# Fitting a minibinder to a bacterial lysine–tRNA ligase

The surface covered by this binder was a largely hydrophobic patch of helices, bordered by an acidic loop on one side and an arginine-bearing loop on the other. It belonged to lysine–tRNA ligase from Pseudomonadota, and the sequence used may represent a single domain.

Target sequence: MLLNLVSAANASNKDVLWGFIKREAPDATPETDPLLDHLVGYALRYYADFVAPTKKFRAADAKERAALEDLATRLENWDGALDGETLQTMVFAVGTEHAFDPLRLWFTAIYEVCLGQSQGPRFGGFIALYGVKESAKLIRDSLARG

Starting binder, 72 residues: SERERLIKAARRLVAQFQLLVRMAYAMVGGDDDDEDGVGEEFVEEVEAFLRLAYRTAQEMLREIKRKLEALN

Co-folded model of the target and the binder:
């Protein structure tokens, strides 16, 4: 969870991760919440040492690019609920509308192109925590890479 | 008082752990078993992270307990 936020944001400092935590707990600070701050620090070190060196991104093919661009556009224009289930339903719809069969191929594309991983979080839940606009930017930046 | 400050810190520590649990389960998902990309390796990573969080919380609580015992 924190590792996935670190990975997606390519975070190199605690302030980025604390930004995500404050969406869930607006009053939290490193001084009043030392457990969170300790784990933020651990996640950053673990990412740098063990995750970043093993990431393997790939370029999207034409079908995957079209679907990812569509997903990014829907996120940029998103005016619905910010809960993970509502967002997950929309993520599924993009995969279905772009004829991913089995649908697992769509999630594999998201993970490999956008996160550099073969497995990953439930993407609707990820978007809810990471941010709708931030997730759209992640997708577009990932497509620009390749 | 110092005693009140320490007790408040302990309660806030429990709340921090509860927040970490909530955030973890947002990404793992709950009741759906529809193969939406979440694999066993990812779940195991989340569980390992929560075990680390739990151990760290216990250490911090023990330190708070020691400080409370020193107040006589």
């Amino acid at each position: 969870m924190l590792l996935n936020l670190v990975s997606a944001a390519n975070a190199s400092n605690k302030d980025v991760l604390w930004g995500f935590i404050k969406r869930e707990a607006p009053d939290a600070t490193p001084e009043t919440d030392p457990l969170l701050d300790h784990l933020v620090g651990y996640a950053l070190r673990y990412y740098a040492d063990f995750v970043a060196p093993t990431k393997k991104f790939r370029a999207a093919d034409a079908k995957e690019r079209a679907a990812l661009e569509d997903l990014a556009t829907r996120l940029e224009n998103w005016d619905g609920a910010l809960d993970g289930e509502t967002l997950q339903t929309m993520v599924f719809a993009v995969g279905t509308e772009h004829a991913f069969d089995p649908l697992r191929l769509w999630f594999t594309a998201i993970y490999e192109v956008c996160l550099g991983q073969s497995q990953g979080p439930r993407f609707g839940g990820f978007i809810a925590l990471y941010g709708v606009k931030e997730s759209a930017k992640l997708i577009r930046d990932s497509l620009a890479r390749g | 008082s110092e005693r009140e400050r320490l007790i408040k810190a302990a309660r806030r520590l429990v709340a921090q752990f509860q927040l970490l649990v909530r955030m973890a389960y947002a990404m793992v998902g709950g009741d759906d078993d529809d193969e939406d990309g979440v694999g066993e390796e990812f779940v195991e990573e989340v569980e390992a992270f929560l075990r680390l969080a739990y151990r760290t919380a216990q250490e911090m609580l023990r330190e708070i307990k020691r400080k409370l015992e020193a107040l006589n």

All structures and outcomes described here were computed, so they are plausible predictions that no measurement has verified.

At the start, the binder's first helix laid Q16, L19 and L20 against target L36 and its neighbours, with M23 and M27 against target M1. An acidic binder loop met target R122, and the second helix ran back from target P121 across L39 to L35. Each variant was made from, and compared with, the best design so far, called the reference.

## 1. A26→G

Binder A26, in the first helix, only grazed target G125. Upon its replacement with glycine, the complex was predicted to form less readily, and alanine stayed. G26 brushed target R122 and G125, while binder F49 lost its packing against target L2. Glycine probably made the helix less stable without offering anything in return.

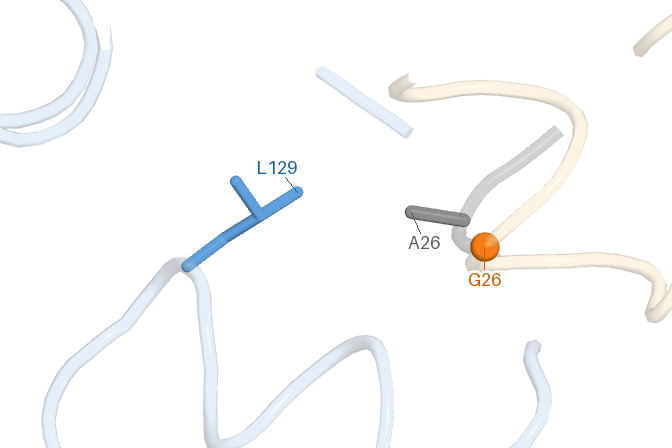
A26→G near target L129, with the old side chain in gray, the new residue in orange and the target in blue. These views use one predicted model apiece and draw its polar contacts as dashes; the discussion ignores those that don't recur across predictions.

## 2. M27→F

Binder M27, in the first helix, lay against target M1, L5, P121, F126 and L129 and shared a backbone hydrogen bond with R122. Swapping in phenylalanine gave a stronger predicted binder, which became the reference. F27 kept that bond and most of the packing, trading target L5 for N4 and G125, and binder F42 gained a backbone hydrogen bond to target Q119. The broad, rigid ring likely filled this hydrophobic site better than a flexible chain.

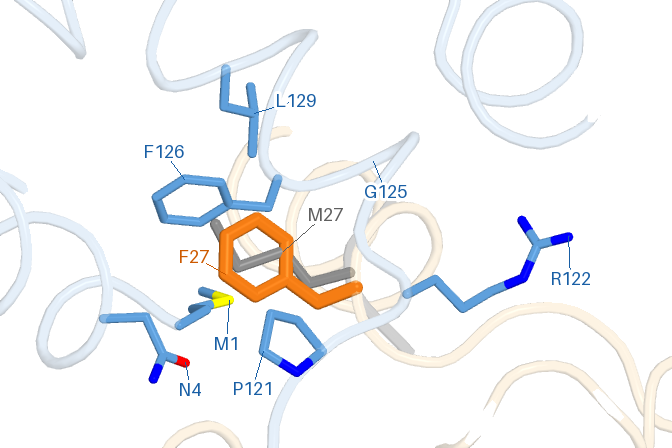
M27→F among target M1, N4, P121, R122, G125, F126 and L129.

## 3. L20→T

Binder L20 reached from the first helix to target M1, L35, L36 and L39. With threonine there, modelled binding weakened sharply, so leucine was retained. T20 only skimmed target M1, L36 and L39. Binder M23 picked up target E24, but binder L52 lost target L39. Threonine was presumably too short and polar for this leucine cluster.

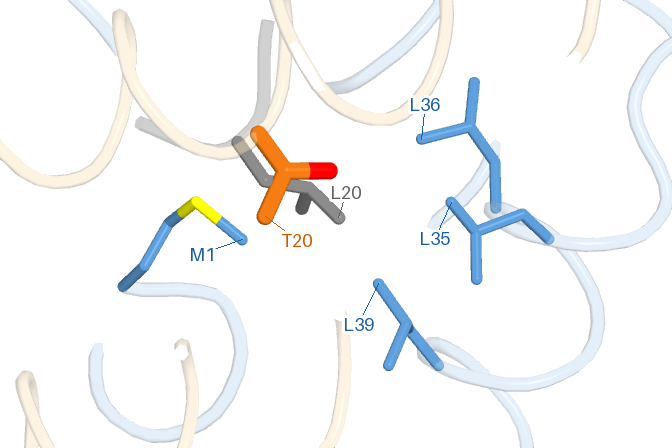
L20→T facing target M1, L35, L36 and L39.

## 4. G39→N

Binder G39, in the loop between the helices, made only glancing contact with target Q119. Upon the change to asparagine, the modelled complex formed far less readily, and the reference stood. N39 hydrogen-bonded to target Q119 and binder A24 met target M1, but the backbone of binder E41 lost its bond to Q119. That exchange did not explain so large a setback.

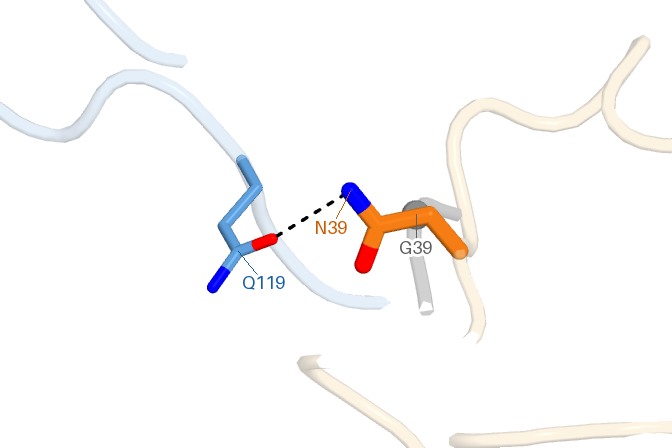
G39→N beside target Q119.

## 5. F42→R

Binder F42, in the second helix, rested on target N4, G120 and P121, its backbone bonded to Q119. Swapping in arginine left a much weaker predicted binder, which was set aside. The variant could not be placed reliably on the target. A flexible, charged chain was probably a poor substitute for a ring lying over glycine and proline.

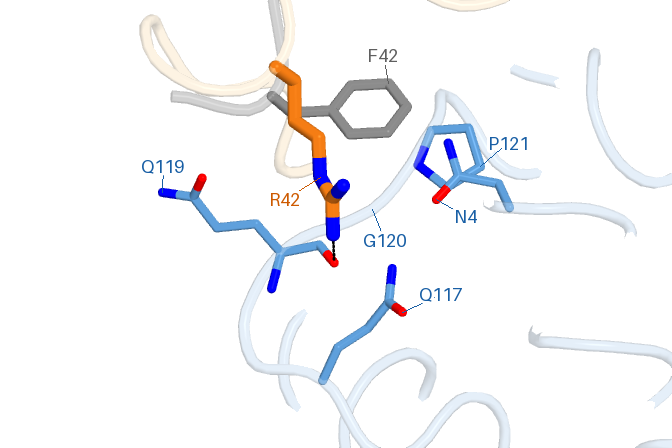
F42→R with target N4, Q117, Q119, G120 and P121.

## 6. F42→Y

The same binder phenylalanine, covering target N4, G120 and P121, was next replaced with tyrosine. With this replacement, predicted binding improved, and Y42 joined F27 in the reference. The ring kept its packing and added a hydrogen bond to target N4. Binder A24 gained target M1, while binder M23 lost target L129. The hydroxyl apparently supplied a polar contact without sacrificing the aromatic face.

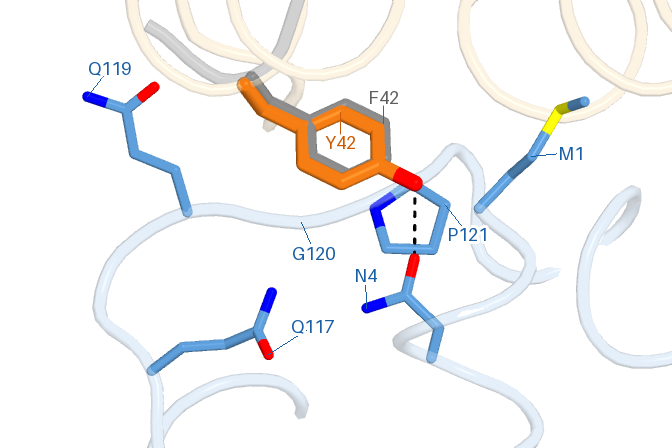
F42→Y with target M1, N4, Q117, Q119, G120 and P121.

## 7. G39→Y

Binder G39 still lay in the loop, just within reach of target Q119. Upon its replacement with tyrosine, the complex was expected to form much less readily, and the variant was dropped. No dependable pose emerged from which to read contacts. A bulky ring may have been hard to accommodate where the loop approached the target.

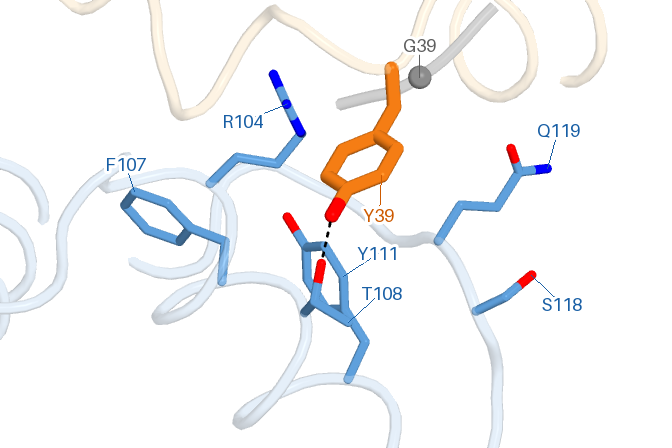
G39→Y near target R104, F107, T108, Y111, S118 and Q119.

## 8. F49→M

Binder F49, in the second helix, pressed against target M1, L2 and L39. Putting methionine in its place made the binder far weaker in the prediction, so phenylalanine remained. M49 left those partners for the target's own Y42. Binder A24 also lost target M1, and binder E41 its backbone bond to target Q119. Hydrophobicity alone seemed insufficient here without the ring's shape.

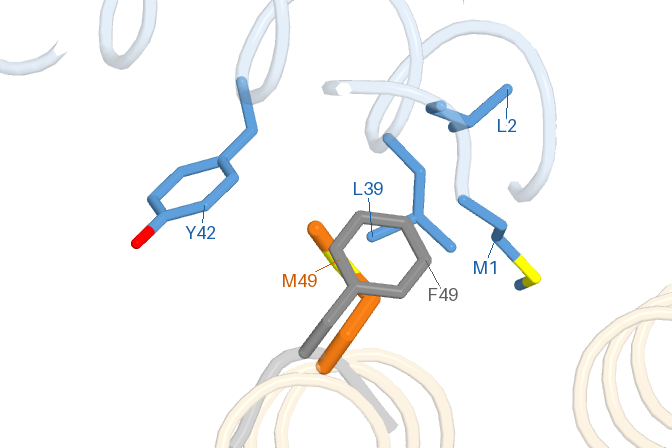
F49→M among target M1, L2, L39 and Y42.

## 9. G39→D

Binder G39, with its marginal contact to target Q119, was changed to aspartate. With D39, computed binding improved, and it was carried forward alongside F27 and Y42. The aspartate itself still only grazed Q119. Binder M23 and F27 gained packing against target L129 and L5, respectively. Binder R12 lost packing against target T32, D36 lost target F92, and E41 lost its backbone bond to Q119.

These mixed shifts offered no clear explanation. Since the similarly sized asparagine had fared badly, the negative charge may have mattered, perhaps through longer-range attraction to target arginines.

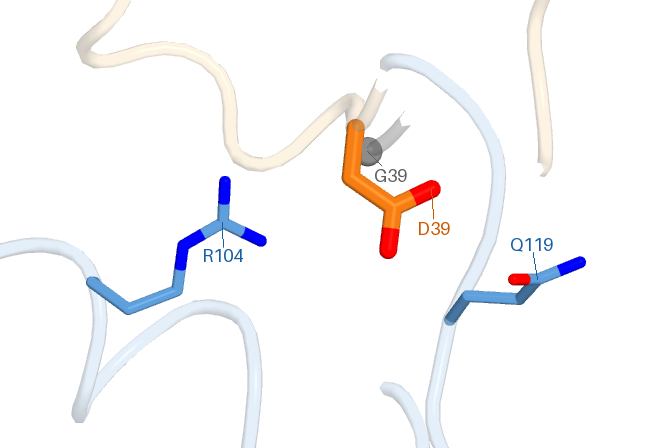
G39→D near target R104 and Q119.

## 10. Y42→S

Binder Y42 lay over target G120 and P121 and both packed against and hydrogen-bonded to N4. Upon its replacement with serine, the complex was predicted to form far less readily, leaving the reference unchanged. The binder's position became uncertain. A hydroxyl on so short a side chain probably could not make up for the missing ring.

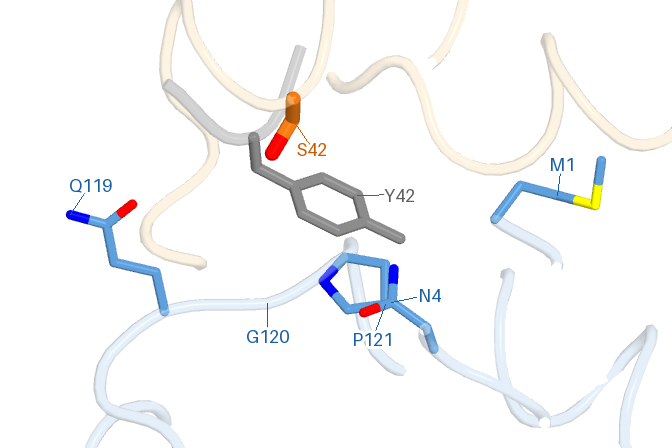
Y42→S with target M1, N4, Q119, G120 and P121.

## 11. Y42→D

Aspartate was then tried in place of binder Y42, the partner of target N4, G120 and P121. The swap produced a much weaker binder in the model and was not kept. There was no trustworthy pose. A carboxylate would likely be costly to shield from water here, and would cover little of the proline.

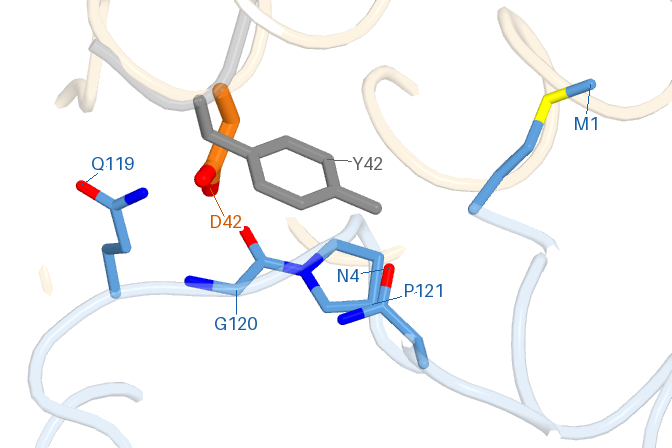
Y42→D laid onto the earlier design's pose, with target M1, N4, Q119, G120 and P121.

## 12. F27→Y

Binder F27 nestled among target M1, N4, L5, P121, G125, F126 and L129, its backbone bonded to R122. With tyrosine, predicted binding fell steeply, and F27 stayed. The model gave no convincing arrangement of the complex. Unlike position 42, this more enclosed site probably lacked the room or a suitable partner for a hydroxyl.

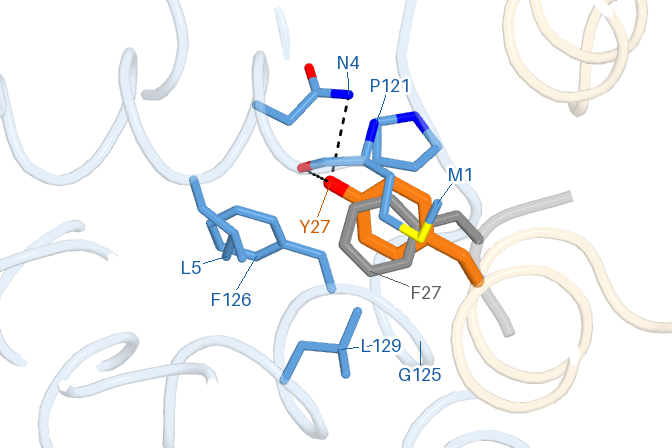
F27→Y among target M1, N4, L5, P121, G125, F126 and L129.

## 13. E45→M

Binder E45, in the second helix, lightly brushed target Q119. Upon the change to methionine, the computed complex formed far less readily, so glutamate was kept. M45 scarcely reached target L3. Binder Y42 gained a backbone bond to target Q119, but binder R12 lost a hydrogen bond to target T32, and M23 and F27 lost target M1 and L5, respectively. Removing the charge may have shifted the binder's seating, although the local contacts did not show why.

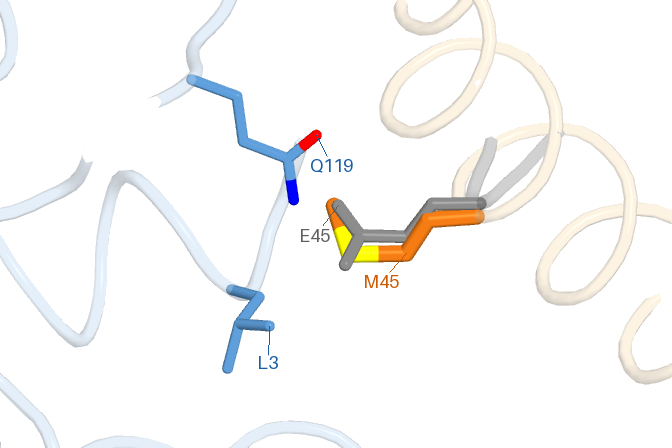
E45→M near target L3 and Q119.

## 14. Y42→V

Binder Y42, spanning target N4, G120 and P121, was replaced with valine. This substitution left a far weaker predicted binder, and tyrosine remained. The model could not settle on a pose. Taken with arginine, serine and aspartate, valine suggested that the site needed a flat aromatic face, which a small branched hydrophobe could not supply.

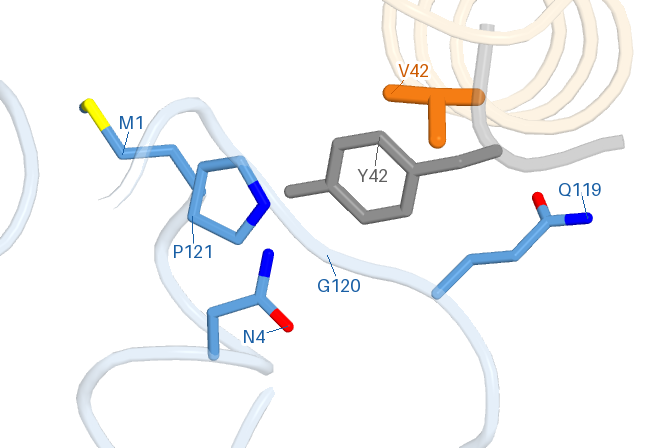
Y42→V with target M1, N4, Q119, G120 and P121.

## 15. M23→A

Binder M23, in the first helix, bridged target M1 and L129. With alanine, modelled binding weakened greatly, and the variant was discarded. No reliable placement was found. Alanine suits a helix, so the likelier cause was a gap left in the hydrophobic ridge between binder L20 and F27.

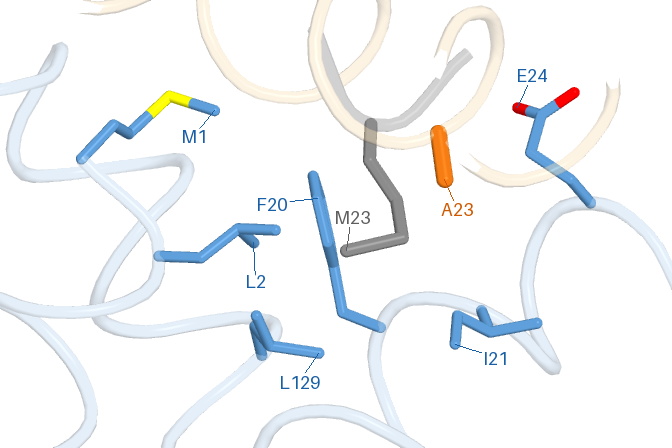
M23→A among target M1, L2, F20, I21, E24 and L129.

## 16. E45→T

Binder E45, at the fringe of the interface by target Q119, was changed to threonine. Upon this replacement, the complex was expected to form much less readily, and the reference held. T45 had no persistent target contact. Binder Y42 gained a backbone bond to target Q119, and binder F49 reached target Y42. As with methionine, binder R12 lost a hydrogen bond to target T32 and F27 lost target L5. Both variants pointed, indirectly, to a role for glutamate's charge.

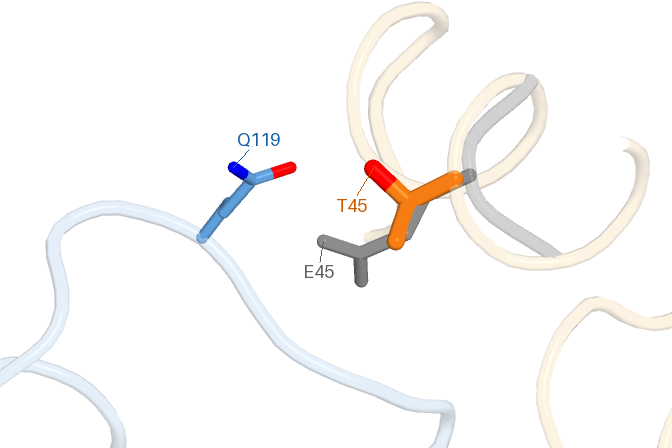
E45→T beside target Q119.

## 17. G37→E

Binder G37, in the loop, hydrogen-bonded through its backbone to target Y111. Swapping in glutamate gave a far weaker binder by prediction, so glycine stayed. The pose was too uncertain to interpret. The loop may have needed glycine's small size or backbone freedom to approach Y111.

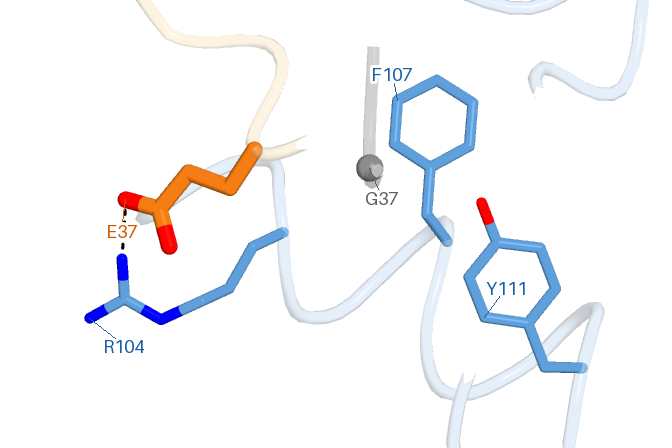
G37→E near target R104, F107 and Y111.

## What the predictions favored

The best design was variant 9, carrying M27→F + F42→Y + G39→D. It was predicted to bind far better than the starting design, with a confidently modelled interface.

Final binder: SERERLIKAARRLVAQFQLLVRMAYAFVGGDDDDEDGVDEEYVEEVEAFLRLAYRTAQEMLREIKRKLEALN

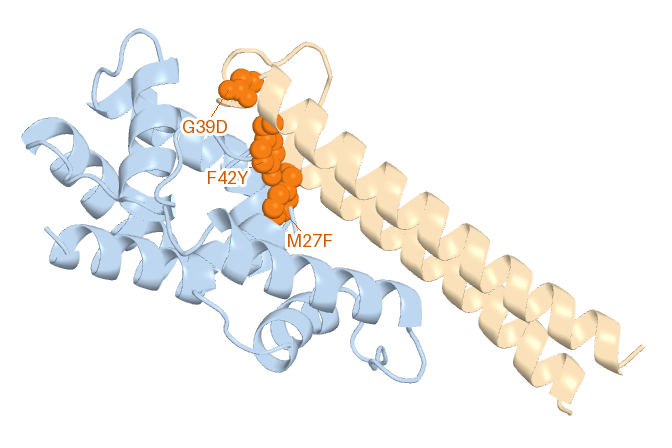
The final complex, with the target in pale blue, the binder in pale orange and the side chains from M27→F + F42→Y + G39→D as orange spheres.

The predictions favored a well-filled hydrophobic core around target M1, built from binder L20, M23, F27 and F49. Position 27 did best with phenylalanine, whereas position 42 preferred tyrosine, which could cover target G120 and P121 while bonding to N4. Around this core, binder R12 paired with target D33, binder Q16 bonded to the backbone of target L35 and L36, and binder D33 and D36 paired with target R122. Binder L52, A53, T56, A57 and M60 extended the packing along the target helix bearing L35 and L39. These surrounding positions were never varied, so their preferences remained untested.

Near the loop, the model favored alanine at binder position 26, glycine at 37, aspartate at 39 and glutamate at 45, even where direct contact was slight. It argued against shrinking the core side chains, removing the rings at 42 or 49, adding a hydroxyl to the ring at 27, and treating lightly contacting positions as free to change.